# Tuning a minibinder against a Halogeometricum acetyltransferase

The target, a GNAT-family acetyltransferase from Halogeometricum: MTPSVTVRPVASFAEFRAGSRVVRLAWRAAFDHIISEAALPPTELDEDRASELKAAYETASAANESHIVAVADEESADTGGAVTGGESIVGYARGVWDPVRTESFAADDDAELRALYVRPDHWGEGIGSALLSSLESNAPAGVDRLALQTFADNEDGCAFYRTRGFEVVGENTYEVGDESYPTVVFAKPLEAE

The starting design, a 63-residue minibinder: SLEEMVREEIEYLKEEYPELRELTPGQRRRLFLRVLKNYRRGKPERARLVVEFILVDLAIYFF

The two are predicted to dock like this:
Amino acid sequence: MTPSVTVRPVASFAEFRAGSRVVRLAWRAAFDHIISEAALPPTELDEDRASELKAAYETASAANESHIVAVADEESADTGGAVTGGESIVGYARGVWDPVRTESFAADDDAELRALYVRPDHWGEGIGSALLSSLESNAPAGVDRLALQTFADNEDGCAFYRTRGFEVVGENTYEVGDESYPTVVFAKPLEAE
Amino acid sequence: SLEEMVREEIEYLKEEYPELRELTPGQRRRLFLRVLKNYRRGKPERARLVVEFILVDLAIYFF
Repeated sequence: MTPSVTVRPVASFAEFRAGSRVVRLAWRAAFDHIISEAALPPTELDEDRASELKAAYETASAANESHIVAVADEESADTGGAVTGGESIVGYARGVWDPVRTESFAADDDAELRALYVRPDHWGEGIGSALLSSLESNAPAGVDRLALQTFADNEDGCAFYRTRGFEVVGENTYEVGDESYPTVVFAKPLEAE
Repeated sequence: SLEEMVREEIEYLKEEYPELRELTPGQRRRLFLRVLKNYRRGKPERARLVVEFILVDLAIYFF
């Protein structure tokens, strides 16, 4: 039932950059009817933004976080742990395990699912579920609950999380550009799964 | 008050992290709330880490 992907930690800046692009593509496809065009991220980054991303990779590598990618390997016989190009990265997820860095909607002992995105041309292949399961398995000992927020109007995302054992525990807002959008806060006990 | 202490700390950190002067109102609110959360947890010394990870978030993800 699992698609022909490998889910594993980001192993290089090239993979981190490809994961960032997955996020931007997914935002544009999933949220273009919710968020104004001016607030949607660009598909390609200019030089300054690319330099910021490299610095972010260095900081993220030292942090108590999980950064994982889904790697499609169906087109290549060579899947020996190396990406055969940026195009083989089809999903990205991020877990924040340190309460210092969780958003304000997270309770004091919550970890946070900060990102879960799949390339739009790979939706419906079970990759989101594979990323989520892997991230939950990577949670450090002592993490009892995983929290996230998503736009209230993100009906597909809300259904996805509800189906996977998350329950609504609150409401919040998320500012994009100059505008504020309502969000729903979901949480899931980890040891019950 | 903790809120006044948080505002003063963020103002102080703008000297070290001038990028903070260019945050949108929403980004400033998120920074403030994350720092305040850490002050309420008795961890005011973590404000610098919060700033550093806001900048990581902005680099990975634009909004």

The target site offered nonpolar side chains such as F16, V23, W27, P41 and V100, alongside charged ones such as R94, R101, E103 and R114. The binder met it with its third and fourth helices and a short C-terminal tail.

No binder here was made or tested; structures and outcomes alike were computed. Each variant was built on and compared with the working design, the best sequence up to that point.

## 1. F62P

For the F62P variant, predicted binding improved greatly. The phenylalanine in the binder's tail had only grazed target P42 and R49. Proline settled against that arginine, and neighboring binder F63 gained contact with target P41. Proline restricts the backbone, so it may have held the tail in a shape suited to this surface. F62P entered the working design.

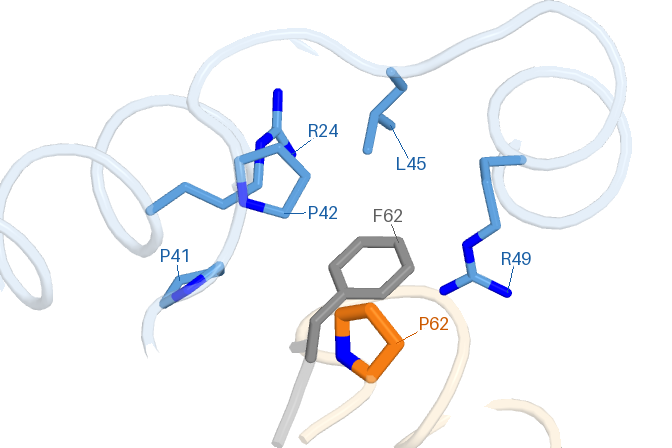
F62P, with the old side chain in gray, the new one in orange, and target residues including P41, P42 and R49 in blue. Each close-up shows one of several predicted models, with close polar atoms joined by dashes; the text goes by what most predictions agree on, which may be fewer bonds.

## 2. P62Y

Variant P62Y was modelled as a much weaker binder. The proline's packing against target R49 gave way to a glancing contact with target Y174. Like the original phenylalanine, tyrosine found little use for its aromatic ring, and it probably left the tail less constrained. The working design kept P62.

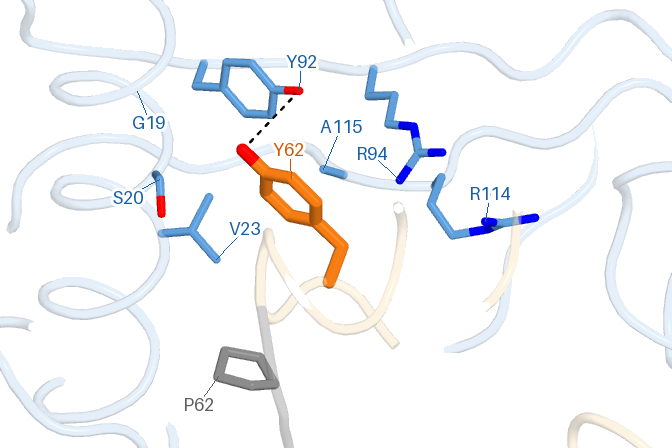
P62Y, with the old binder laid onto the new pose and target V23, Y92, R94 and R114 drawn.

## 3. L33H and P62D

Introducing L33H and P62D was predicted to lower binding sharply. In the binder's third helix, histidine merely brushed target S104, as leucine had. In the tail, aspartate lost the contact with target R49 and found no stable partner. The loss of proline seemed the likelier cause, although the histidine could also have contributed. Neither mutation was kept.

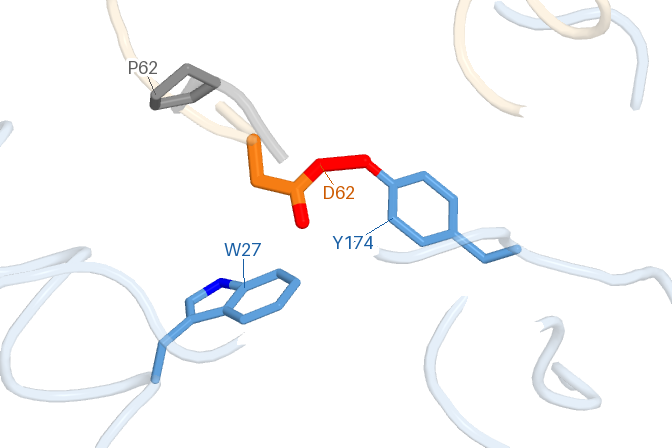
P62D, with the old binder superimposed on the new pose and target W27 and Y174 drawn.

## 4. Y61E

Y61E was likely beneficial for binding relative to the working design. The tail tyrosine had rested against target V23, R114 and A115 and hydrogen-bonded to target R94. Glutamate gave these up, making instead a backbone hydrogen bond to target R49.

The effects spread. Binder R30 gained a salt bridge to target E103, although it approached the like charge of target R114 and lost its packing on target Y174 and its hydrogen bond to the target E175 backbone. Binder I60 reached target A56, while binder F63 left target P41. The benefit may have come from this wider resettling more than from the acidic group itself. Y61E was carried forward.

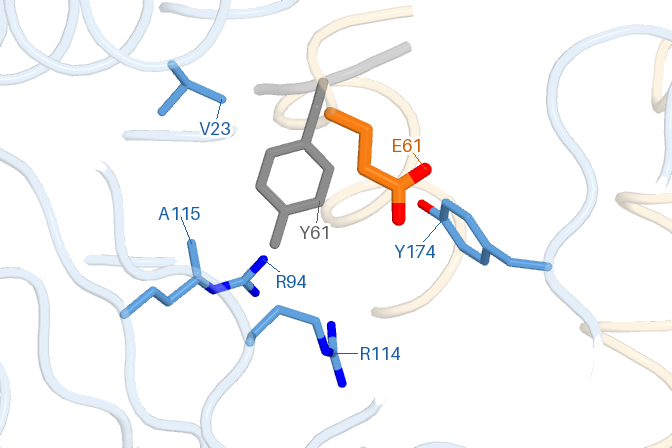
Y61E, shown with target V23, R94, R114, A115 and Y174.

## 5. N38F and F63W

With N38F and F63W together, binding probably deteriorated. In the binder's third helix, N38 had both touched target V100 and hydrogen-bonded to its backbone. Phenylalanine lay against target P99 and V100 but could not supply that bond. At the tail's end, tryptophan kept the contacts with target W27 and Y174 and exchanged target V176 for P41. This variant alone could not apportion the loss, and both mutations were dropped.

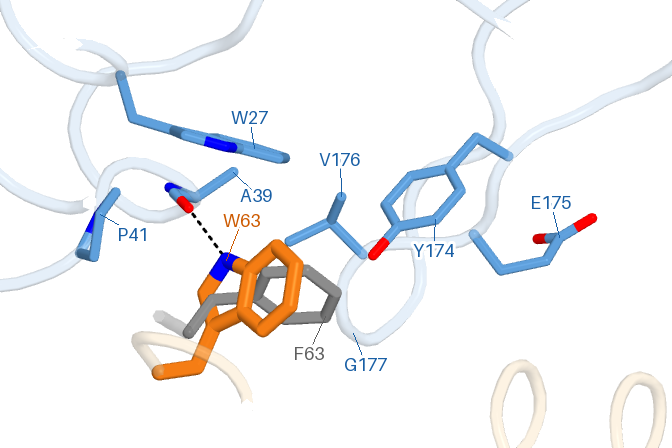
F63W among target W27, P41, Y174 and V176.

## 6. D57Y

Variant D57Y behaved in the predictions as a severely compromised binder. From the binder's fourth helix, D57 had formed salt bridges with target R94 and R114. The tyrosine variant could not be placed reliably, so its contacts remained unknown. A bulky neutral ring would remove the charge pairing with both arginines, a plausible reason for the decline. D57 stayed.

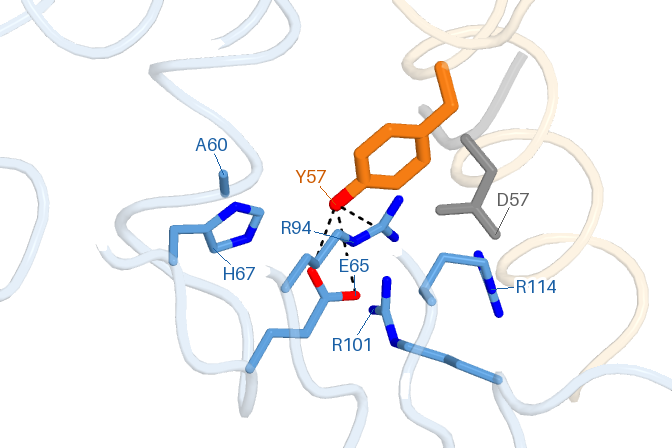
D57Y, shown with target E65, R94, R101 and R114.

## 7. R41I

Introducing R41I was expected to lower binding. This position in the binder's third helix leaned on target D108 both before and after, so the contacts did not explain the result. One possibility was that arginine offered an attraction to the acidic side chain that isoleucine could not. The working design retained R41.

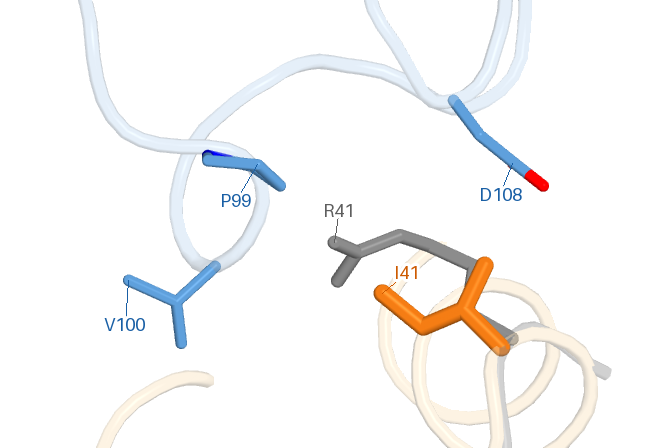
R41I beside target P99, V100 and D108.

## 8. D57E and P62W

Together, D57E and P62W were likely very detrimental to binding. The longer glutamate preserved the salt bridges to target R94 and R114 and added one to R101, but lay close to the target's acidic E65 and E103.

In the working design, binder P62 now nestled against target V23, W27 and P41. Tryptophan spread across target W27, L40, P41, P42 and R49 and hydrogen-bonded to the target A39 backbone. Meanwhile, binder E61 lost its backbone hydrogen bond, and binder I60 shifted from target F16 to L53. The larger residues may have displaced useful interactions, though their effects could not be separated. Both were discarded.

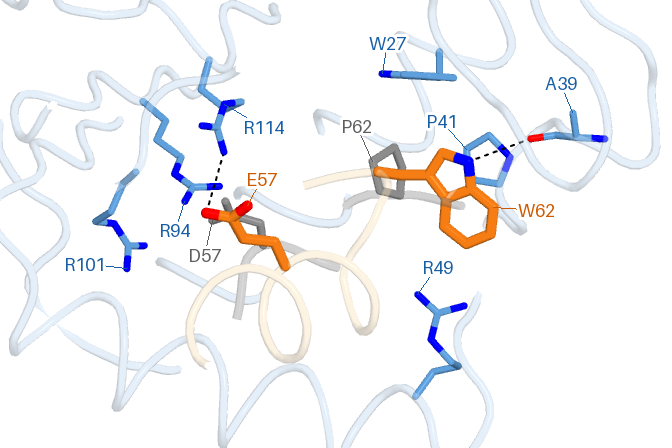
P62W and D57E, with target W27, P41, R49, R94, R101 and R114.

## 9. I60E and P62F

For the variant carrying I60E and P62F, predicted binding fell steeply. In the binder's fourth helix, I60 had made nonpolar contacts with target F16 and A56. Glutamate kept the latter and formed a salt bridge with target R94. Phenylalanine in the tail met target W27, P41 and V176, while binder F63 lost target W27 and Y174. The new charge pair apparently could not offset the disturbed packing, and neither mutation was retained.

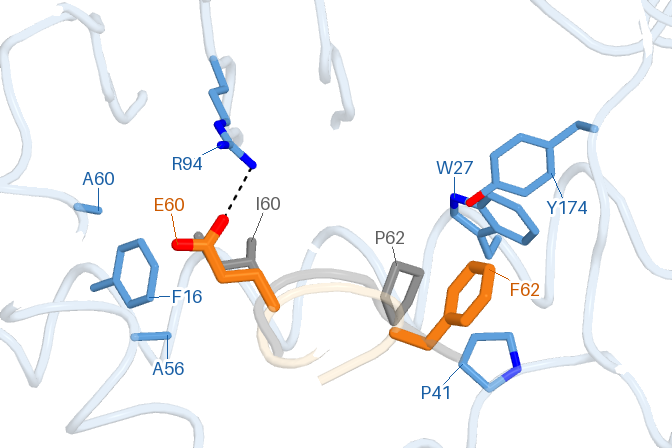
P62F and I60E, with target F16, W27, P41, A56 and R94.

## 10. N38F

On its own, N38F gave a weaker predicted binder. Phenylalanine again covered target P99 and V100 at the expense of the hydrogen bond to the V100 backbone, and binder F53 lost contact with target A63. This suggested that a small, well-placed amide was worth more here than extra nonpolar surface. It also showed that N38F could have contributed to the decline in variant 5. N38 remained.

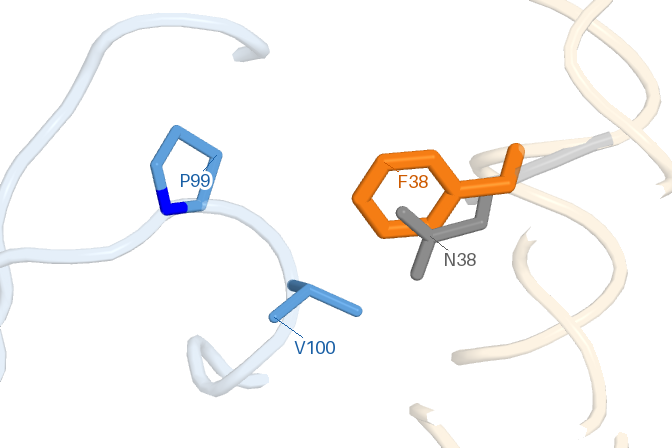
N38F beside target P99 and V100.

## 11. R34L and I60M

Introducing R34L and I60M lowered computed binding by a wide margin. In the binder's third helix, R34 had formed a salt bridge with target E103 and a hydrogen bond to the target R101 backbone. Leucine kept only the packing against E103. Methionine preserved the isoleucine's contacts and also reached target H67 and R94. The lost polar interactions offered the simplest explanation, but methionine's flexibility could also have carried a cost. Both mutations were set aside.

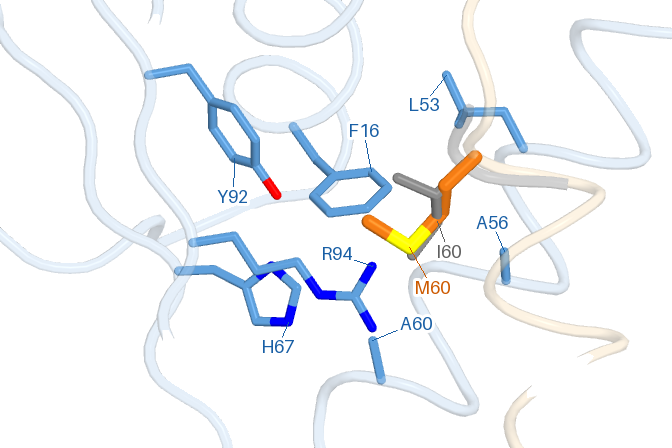
I60M among target F16, A56, H67 and R94.

## 12. K37R

K37R was likely detrimental to binding. From the binder's third helix, lysine had hydrogen-bonded to target T102 and the backbone of target E103 and A106. Arginine kept those bonds and added others to the backbone of target P99 and T102, while binder R41 gained a salt bridge with target D108. However, binder N38 lost its hydrogen bond to target V100. The broader arginine tip may have fitted this loop at its neighbor's expense. K37 was kept.

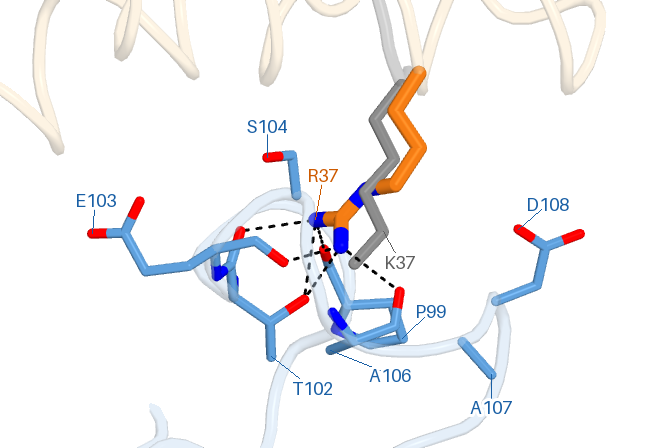
K37R, with target P99, T102, E103, S104 and A106.

## 13. F53W and I60V

With F53W and I60V, both in the binder's fourth helix, binding probably weakened. Tryptophan retained contact with target T59, A63 and R101 and added target A60. The shorter valine still touched target F16 but no longer reached target A56. Either an oversized ring or an underfilled space could have been responsible, and the working design took neither mutation.

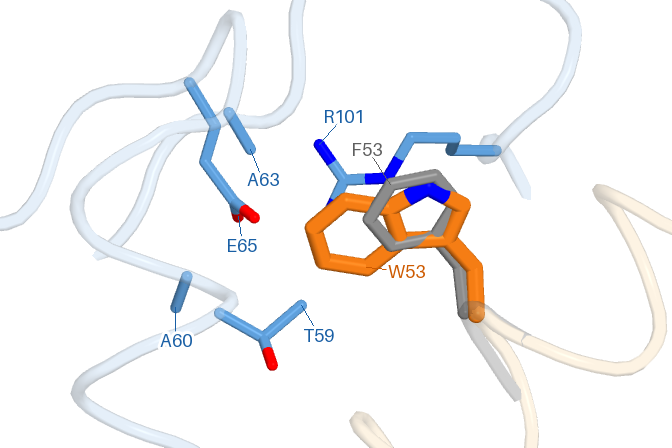
F53W, with target T59, A60, A63 and R101.

## 14. R46K and L49E

The variant combining R46K and L49E was modelled as an improved binder. Both positions lay in the binder's fourth helix. Lysine rested against target V100, as arginine had. Where leucine had scarcely reached that valine, glutamate lay against it and formed a salt bridge with target R101, despite the nearby negative charge of target D98. That bridge was a plausible source of the gain, but neither mutation was examined alone. Both joined the working design.

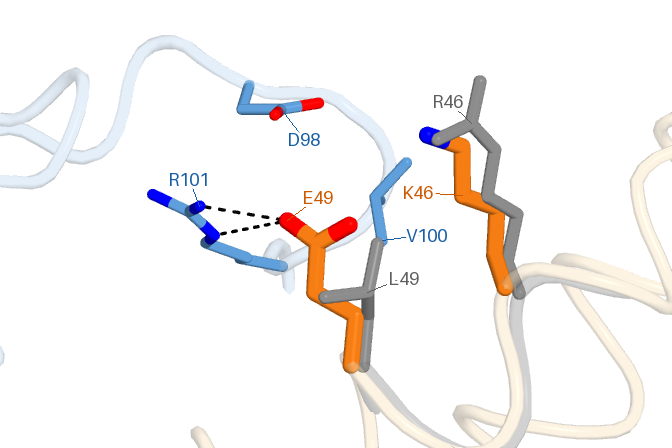
L49E and R46K, with target D98, V100 and R101.

## 15. V56L

Introducing V56L was predicted to leave binding about the same. In the binder's fourth helix, leucine kept the valine's contacts with target A56 and T59 and added target A60. In exchange, binder F53 lost target T59 and binder I60 lost target A56. The gain and losses may have cancelled out, and V56 stayed.

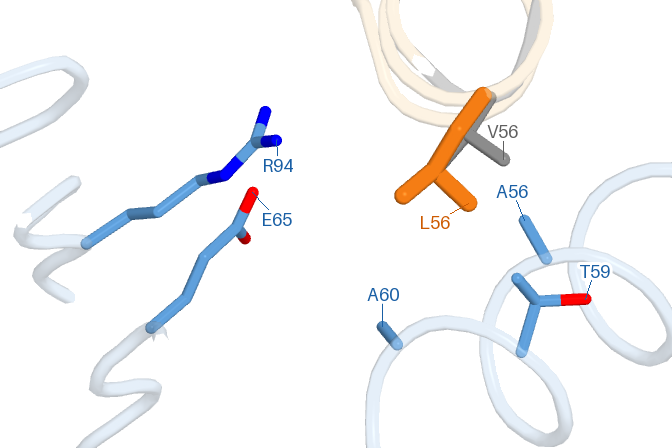
V56L, with target A56, T59 and A60.

## The resulting design and what the target favored

The best design carried R46K, L49E, Y61E and F62P. Its predicted binding was far better than that of the starting design, and its interface was modelled with confidence.

Final sequence: SLEEMVREEIEYLKEEYPELRELTPGQRRRLFLRVLKNYRRGKPEKAREVVEFILVDLAIEPF

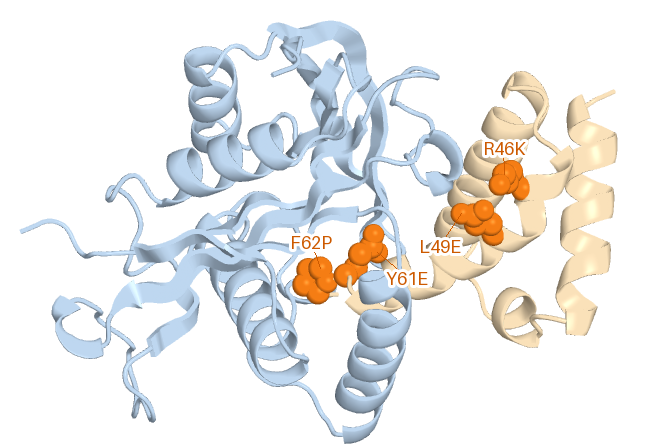
The final complex, with the target in pale blue, the binder in pale orange and side chains that differ from the start as orange spheres.

In the binder's third helix, the predictions favored polar side chains: R30 and R34 to pair with target E103, K37 to hydrogen-bond to the loop around target T102, N38 to hold the target V100 backbone, and R41 beside target D108.

In the fourth helix, they favored acids facing arginines, with binder D57 at target R94 and R114, and binder E49, introduced alongside K46, at target R101. Nonpolar F53, V56 and I60 covered the target surface around F16, A56, T59 and A63, and leucine was tolerated at binder position 56.

In the tail, they preferred glutamate over tyrosine at 61 and a rigid proline at 62, with binder F63 against target W27, Y174 and V176.

They argued against aromatic residues at binder positions 38, 57 and 62, arginine at 37 and isoleucine at 41. Larger side chains often reached more of the target without improving predicted binding, so each new contact had to be weighed against what its neighbors lost.